# Editing a minibinder against a Uma2 family endonuclease

The binder covered a surface of a Uma2 family endonuclease from an Acidobacteriaceae bacterium, made up of an exposed strand edge, a hydrophobic patch beside it, and an acidic loop leading into a helix. All structures and effects on binding came from computational prediction, and none was measured.

Target sequence: MKEDICMATAARLTIAEFEQQYGAEKPYYEYWYGEPVQKSMPTWLHALLQRILTNLLCEAGYEAGAEVKLRIDPDFQPIPDIIATRAPIELPYPTRAVDVVIEILSDEDRMARILTKCRAYESWGFEQIYVVDSNARLIFRWIDRRLEEVNSVASIPVDRVWSALDQRLQ

Starting binder, 65 residues: QRRRRSDYDFDSDEYEDFLRVFRFSPRMRRALEDGDDGDDSGEEDRRRVRRILRRILQLYLRDRR

Modelled complex:
């Protein structure tokens, strides 16, 4: 005997509903226009690279933090892998763009979402927007609405990033 | 007909769309474009570039249906 179940389309969540249902979950959820979008489960490679880039940015004179929520607007609150700033940053979460934002790709990412983030970060006012492909050992900067392969991240040579990673993977 | 995402074959339109979003270094582009330099290092560079492009394109095509 089959049951007929009328499945209603789930309503989009308000920010308050999202925070109540997903705010304590890990991996963290981002708020995307009423939808919860979970960040990828970190691999060891992802975690190492995130730490390496954060440390190198601090050596270069930034204050840098991992996985800090951005309150870009009421409907979009992403959590980039790294942000970095030379200026004071707002507590508890930034409500304006700072200097650098970095997204480290994972195998589960959807490129359309990465591109949406890049456009939002640019429109919000980040000076430097990077996308890192750890498997390919390539770093891209979002320039003129494209991901352009670059040789440095915030004046840090990319070879320093990869060398530091190799030293840690021993 | 459905597109085959796992086949690593690029058609010309997919490649053009991909390059509209990604801009690789001249070295990377030369490794992709010139297949006839004839030495082993050039061939290995082309294989590496193709692997990289296939991987990134897979991420790109995952969003298309």
């Amino acid at each position: 005997m089959k049951e007929d179940i009328c499945m209603a389309t789930a309503a989009r969540l308000t920010i308050a509903e999202f925070e109540q249902q997903y705010g304590a979950e890990k991996p963290y959820y981002e708020y995307w226009y009423g939808e919860p979008v979970q960040k990828s489960m970190p691999t060891w490679l992802h975690a190492l690279l995130q730490r390496i880039l954060t440390n190198l940015l601090c050596e270069a004179g930034y204050e840098a933090g991992a996985e800090v929520k951005l309150r870009i607007d009421p409907d979009f609150q992403p959590i980039p892998d790294i942000i970095a700033t030379r200026a004071p940053i707002e507590l508890p979460y930034p409500t304006r763009a700072v200097d650098v934002v970095i997204e480290i790709l994972s195998d589960e990412d959807r490129m359309a979402r990465i591109l949406t983030k890049c456009r939002a970060y640019e429109s919000w006012g980040f000076e430097q927007i990077y996308v890192v492909d750890s498997n390919a050992r390539l770093i891209f900067r979002w320039i003129d609405r494209r991901l352009e392969e670059v040789n440095s991240v915030a004046s840090i040579p990319v070879d320093r990033v990869w060398s530091a990673l190799d030293q840690r993977l021993q | 007909q459905r597109r085959r995402r796992s086949d690593y074959d690029f058609d010309s339109d997919e490649y053009e769309d991909f390059l509209r979003v990604f801009r690789f270094s001249p070295r990377m582009r030369r490794a992709l474009e010139d297949g006839d330099d004839g030495d082993d290092s050039g061939e290995e560079d082309r294989r590496r570039v193709r692997r990289i492009l296939r991987r990134i394109l897979q991420l790109y095509l995952r969003d298309r249906r």

Binder residues 21 to 25 ran along the target's strand edge at L147 and E149, while the binder's third helix crossed from target A136 to M111. Each candidate was made from, and compared with, the parent sequence, meaning the best design up to that point.

## R23Q+D63N

Binder loop residue R23 paired its backbone with target L147 and E149 and rested against E148. D63, in the third helix, accepted hydrogen bonds from the backbone of target M111 and A112. With R23Q+D63N, the binder was expected to bind less tightly, and the edits were dropped. No reliable pose emerged, so the cause was uncertain, though neutral N63 may have suited those backbone amides less well than a carboxylate.

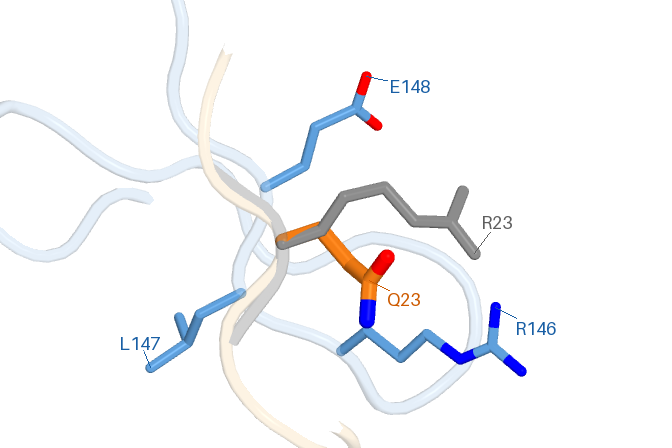
R23Q beside target R146, L147 and E148, with the old side chain gray, the new one orange and target residues blue. These views use one predicted model apiece and draw its polar contacts as dashes; the description keeps to bonds found in a majority of the models.

## M28H

M28, in the binder's second helix, lay against target L138. When assessed for binding, the M28H candidate was predicted to hold the target more strongly than the parent sequence, and it took over that role. H28 contacted and hydrogen-bonded to target E149, suggesting that the position benefited from a polar partner for this carboxylate.

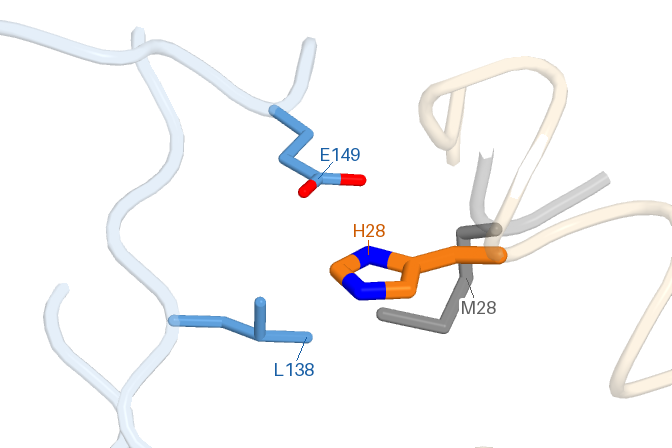
M28H with target L138 and E149.

## L19D+H28K

Binder L19, in the first helix, had no steady target contact, while H28 engaged target E149. The predicted verdict on L19D+H28K was impairment, and neither edit was kept. K28 formed a salt bridge with E149 and touched L138, and D19 only grazed target R146. The contacts did not explain the loss.

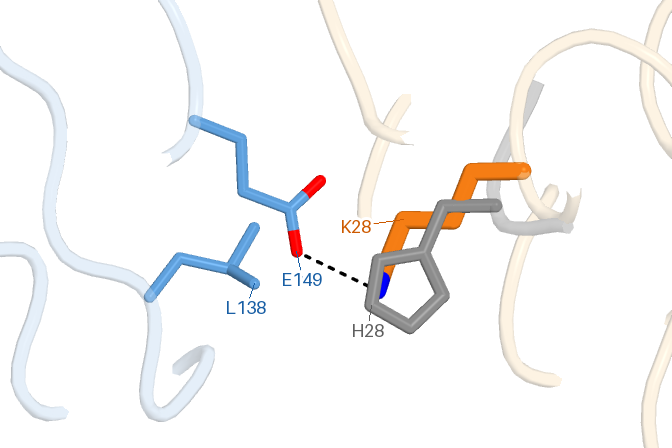
H28K with target L138 and E149.

## I52K

I52, in the binder's third helix, rested on target A136. Introducing I52K increased predicted affinity, and the edit was carried forward. K52 lay along target N135 and A136 and hydrogen-bonded to the N135 backbone. A flexible chain with a polar tip probably suited this loop, although the hydrogen bond came and went in related models.

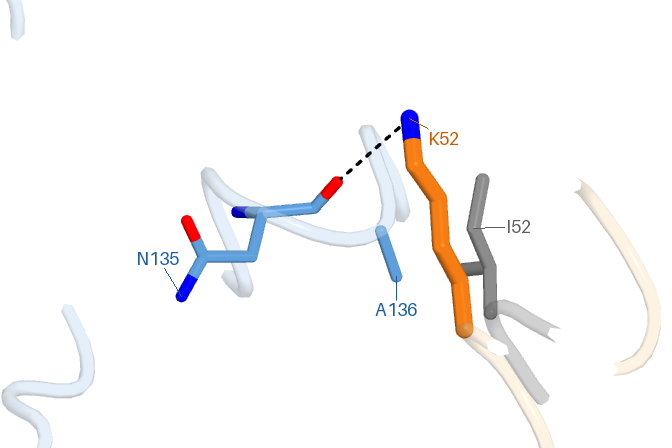
I52K with target N135 and A136.

## L19I+S25A

Binder L19 only brushed target R146, whereas loop residue S25 bonded to E149 through both backbone and side chain. With L19I+S25A, weaker binding was expected, so the parent sequence stood. I19 made no steady contact, and A25 retained only the backbone bond. Loss of the serine hydroxyl was a plausible cause, but was not tested alone.

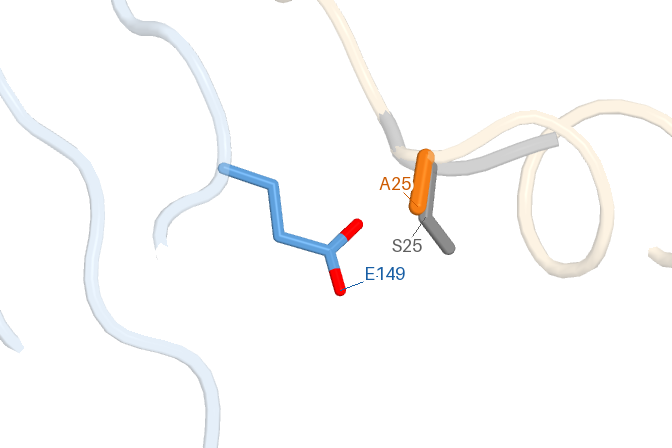
S25A with target E149.

## V21F+R23F

V21, at the end of the binder's first helix, touched target L115 and paired its backbone with L147. R23 lay against target R146 and E148. Assessed for binding, V21F+R23F was predicted to be far weaker than the parent sequence and was discarded. The backbone pairing survived, but F21 lost L115, and F23 put a nonpolar ring against charged residues. Either could have contributed.

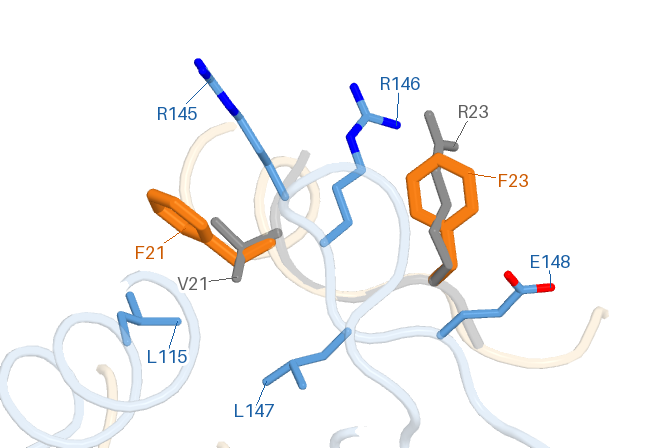
V21F+R23F with target L115, R145, R146, L147 and E148.

## Y8T+R20S

Binder loop residue Y8 had no steady target contact, and R20, in the first helix, skimmed target R146. The computed verdict on Y8T+R20S was improvement, and both edits entered the parent sequence. T8 also made no steady contact, while the S20 backbone hydrogen-bonded to R146. Removing a positive charge near that arginine may have helped, though the edits were not separated.

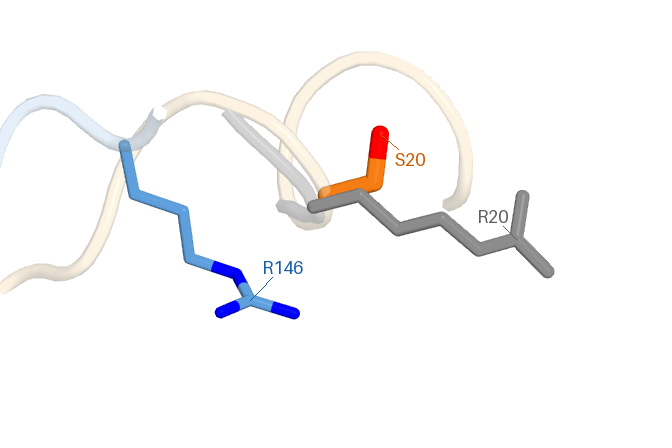
R20S with target R146.

## I56L+L59H

In the binder's third helix, I56 contacted target D133 and F140, and L59 made only glancing contact with M111. Introducing I56L+L59H raised predicted affinity, and the pair was retained. L56 kept F140 but no longer touched D133. H59 lay against target D107 and M111 and hydrogen-bonded to the D109 backbone, while binder R55 gained a hydrogen bond to N135. Together, the edits seemed to match the boundary between hydrophobic patch and acidic loop more closely.

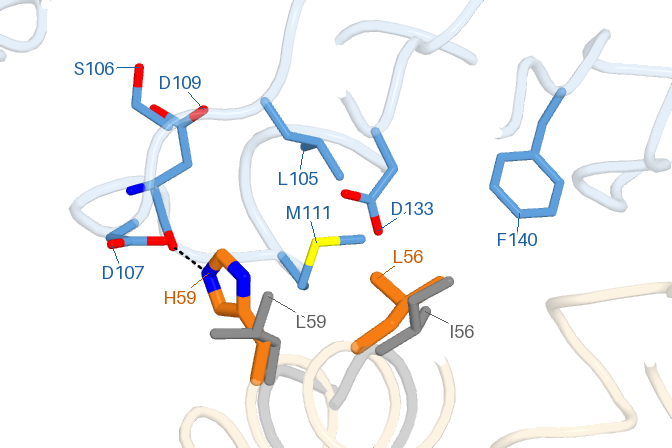
I56L+L59H with target residues including D107, D109, M111, D133 and F140.

## F22Q+F24T

Binder loop residues F22 and F24 covered the hydrophobic patch, F22 contacting target M111, F140 and L147, and F24 contacting L138 and F140. With F22Q+F24T, the binder was expected to bind far less tightly, and the candidate was set aside. It could not be placed reliably on the target, probably because smaller, polar side chains could not cover the patch.

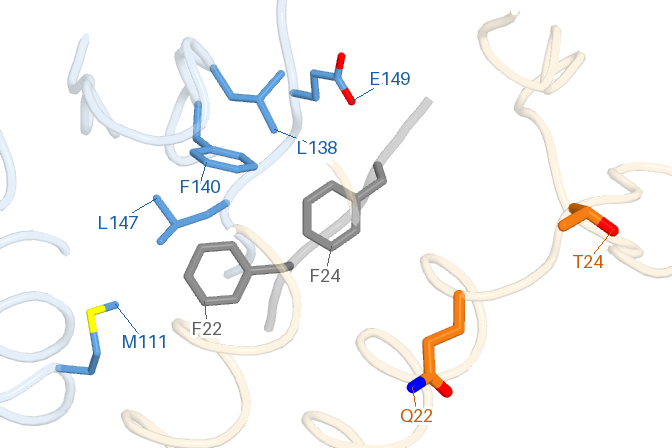
F22Q+F24T laid onto the earlier design's pose, with target M111, L138, F140, L147 and E149.

## Q1R+R64M

Neither Q1, at the binder's N terminus, nor R64, near the end of its third helix, touched the target steadily. The Q1R+R64M candidate was predicted to bind about as strongly as the parent sequence, which stayed in place. The new residues made no steady contacts either, consistent with both positions being peripheral.

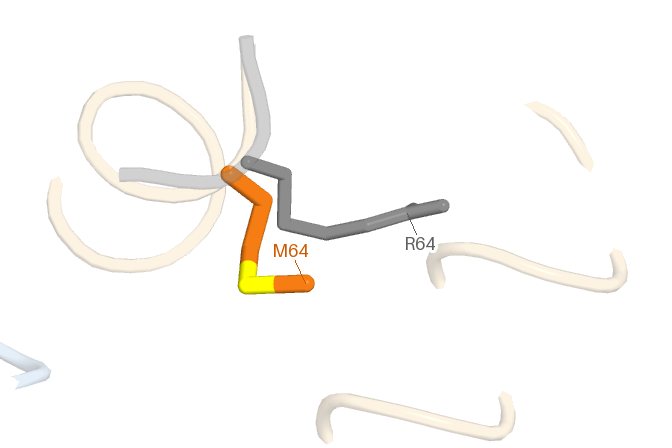
R64M, with no target residue close enough to be drawn.

## R23K+R64M

Binder R23 formed a salt bridge with target E148 while sitting near the like charge of R146, and R64 had no steady partner. For R23K+R64M, the predicted verdict was essentially no change, and the edits were not adopted. K23 kept the backbone pairing and contact with R146 and E148 but not the salt bridge, which therefore seemed dispensable. M64 reached target M111 and A112.

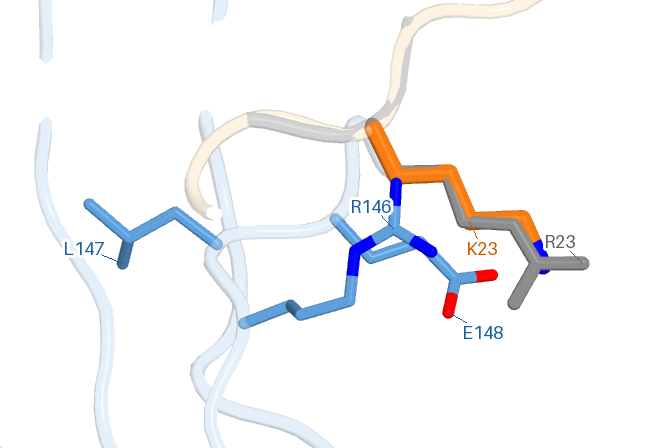
R23K with target R146, L147 and E148.

## K52F

Binder K52 lay along target N135 and A136. Introducing K52F sharply decreased predicted affinity, so lysine stayed. F52 reached target D133, A136, L138 and F140, but binder L56 lost F140, V21 lost L115, and R55 lost its hydrogen bond to N135. The bulky ring probably intruded on the patch and disturbed the surrounding fit.

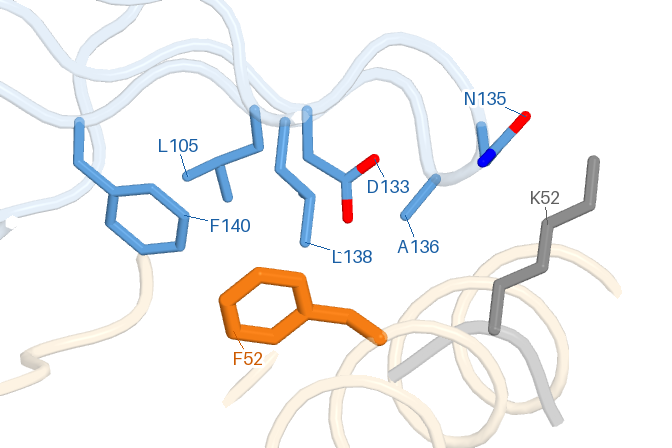
K52F with target L105, D133, N135, A136, L138 and F140.

## F24L+L32I

Binder F24 covered target L138 and F140, while L32, in the second helix, had no steady target contact. With F24L+L32I, the binder was expected to bind about as tightly, and the parent sequence was unchanged. L24 kept F140 but lost L138, and I32 remained out of steady contact. Hydrophobic character apparently mattered more than aromaticity at position 24.

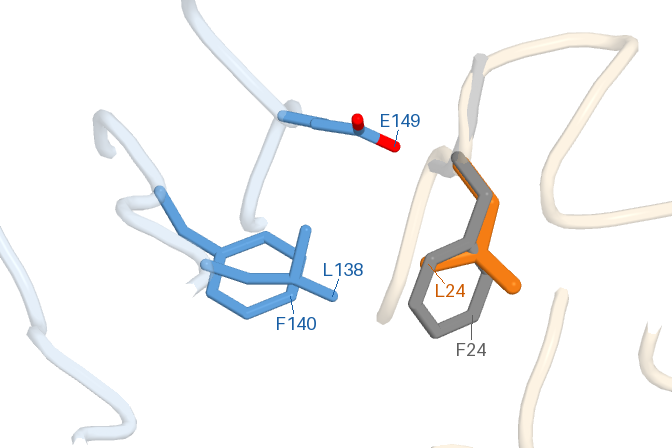
F24L with target L138, F140 and E149.

## Y60E+D63M

Y60, in the binder's third helix, lightly touched target M111 and L115, and D63 bonded to the backbone of M111 and A112. On assessment, Y60E+D63M was predicted to bind far more weakly than the parent sequence and was rejected. E60 put a charge against M111, and M63 contacted target R110 but lost the aspartate's bonds. Binder R55 and H59 also lost target D107, suggesting that the helix had shifted, though neither edit could be singled out.

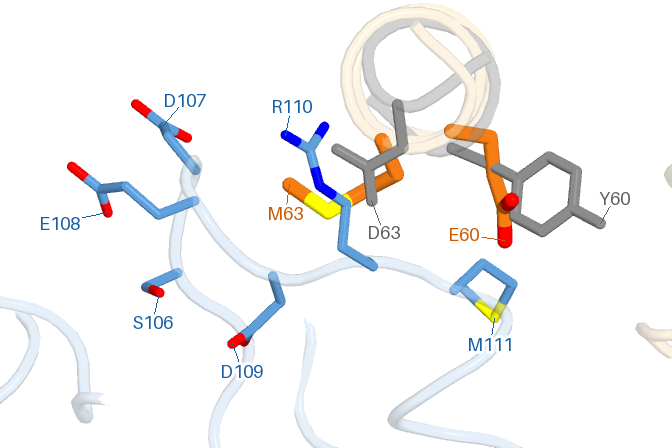
Y60E+D63M, with the old binder laid onto the new pose, near target residues S106 to M111.

## V21F+R55M

Binder V21 touched target L115, while R55, in the third helix, formed a salt bridge with D107 and a hydrogen bond with N135. The predicted verdict on V21F+R55M was severe impairment, and neither edit was carried forward. F21 kept L115 and the backbone pairing this time, but M55 lost both polar interactions, and binder F24 lost L138. Both candidates containing V21F fared badly, so crowding at position 21 may have added to the cost of losing R55.

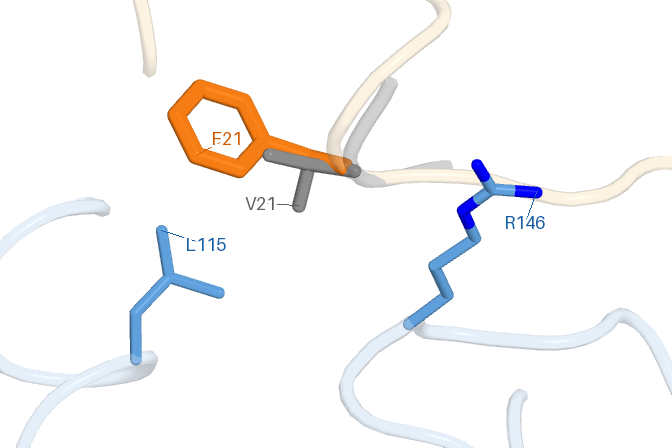
V21F with target L115 and R146.

## R64M

Binder R64 had no steady contact with the target. Introducing R64M alone left predicted affinity about the same, and it was not kept. M64 touched target A112 and L115, while binder D63 lost its bond to the A112 backbone, so the gain and loss may have offset each other.

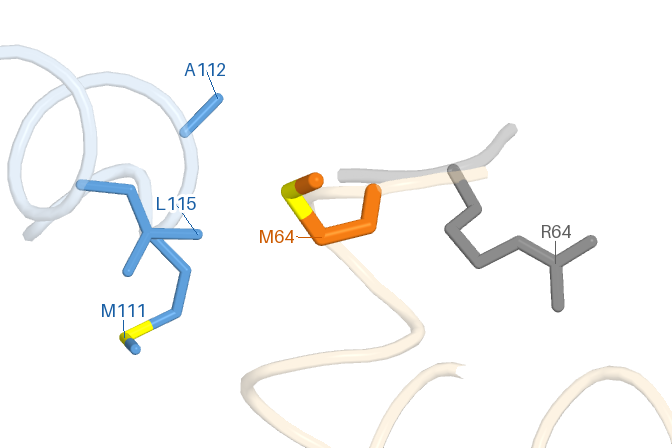
R64M with target M111, A112 and L115.

## The resulting design

The best design carried Y8T+R20S+M28H+I52K+I56L+L59H. It was predicted to bind far better than the starting binder, with a confidently modelled interface.

Final sequence: QRRRRSDTDFDSDEYEDFLSVFRFSPRHRRALEDGDDGDDSGEEDRRRVRRKLRRLLQHYLRDRR

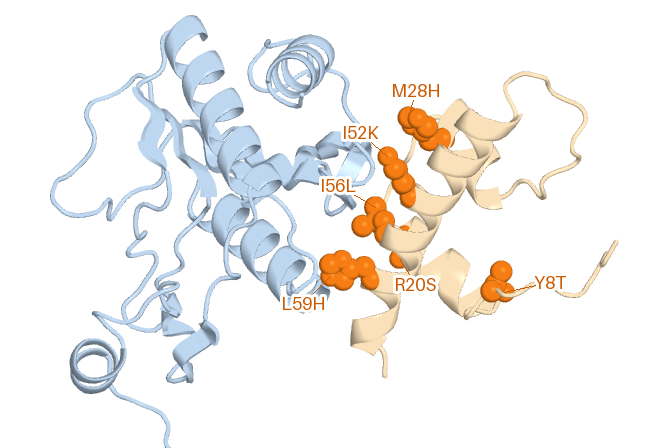
The whole final complex, with the target pale blue, the binder pale orange and side chains that differ from the start as orange spheres.

## What the target wants from a binder

The predictions favored backbone pairing of binder positions 21 and 23 with the target's strand edge at L147 and E149, alongside hydrophobic cover of M111, L138, F140 and L147. Binder F22, F24 and L56 supplied that cover, with leucine tolerated at 24 and compact V21 meeting target L115. Arginine or lysine suited position 23.

Around the patch, the predictions favored polar side chains on the binder: S25 and H28 for target E149, K52 along N135 and A136, R55 for D107 and N135, H59 and R62 for the acidic loop's backbone, and D63 for the backbone at the start of the target helix. Small, uncharged S20 fitted near target R146, while positions 1, 32 and 64 seemed to matter little.

The clearest thing to avoid was phenylalanine at binder position 52, which lowered predicted affinity despite touching more of the target. Paired edits also argued, less directly, against a bulky ring at 21, polar replacements at 22 and 24, and removal of the charged groups at 55 and 63.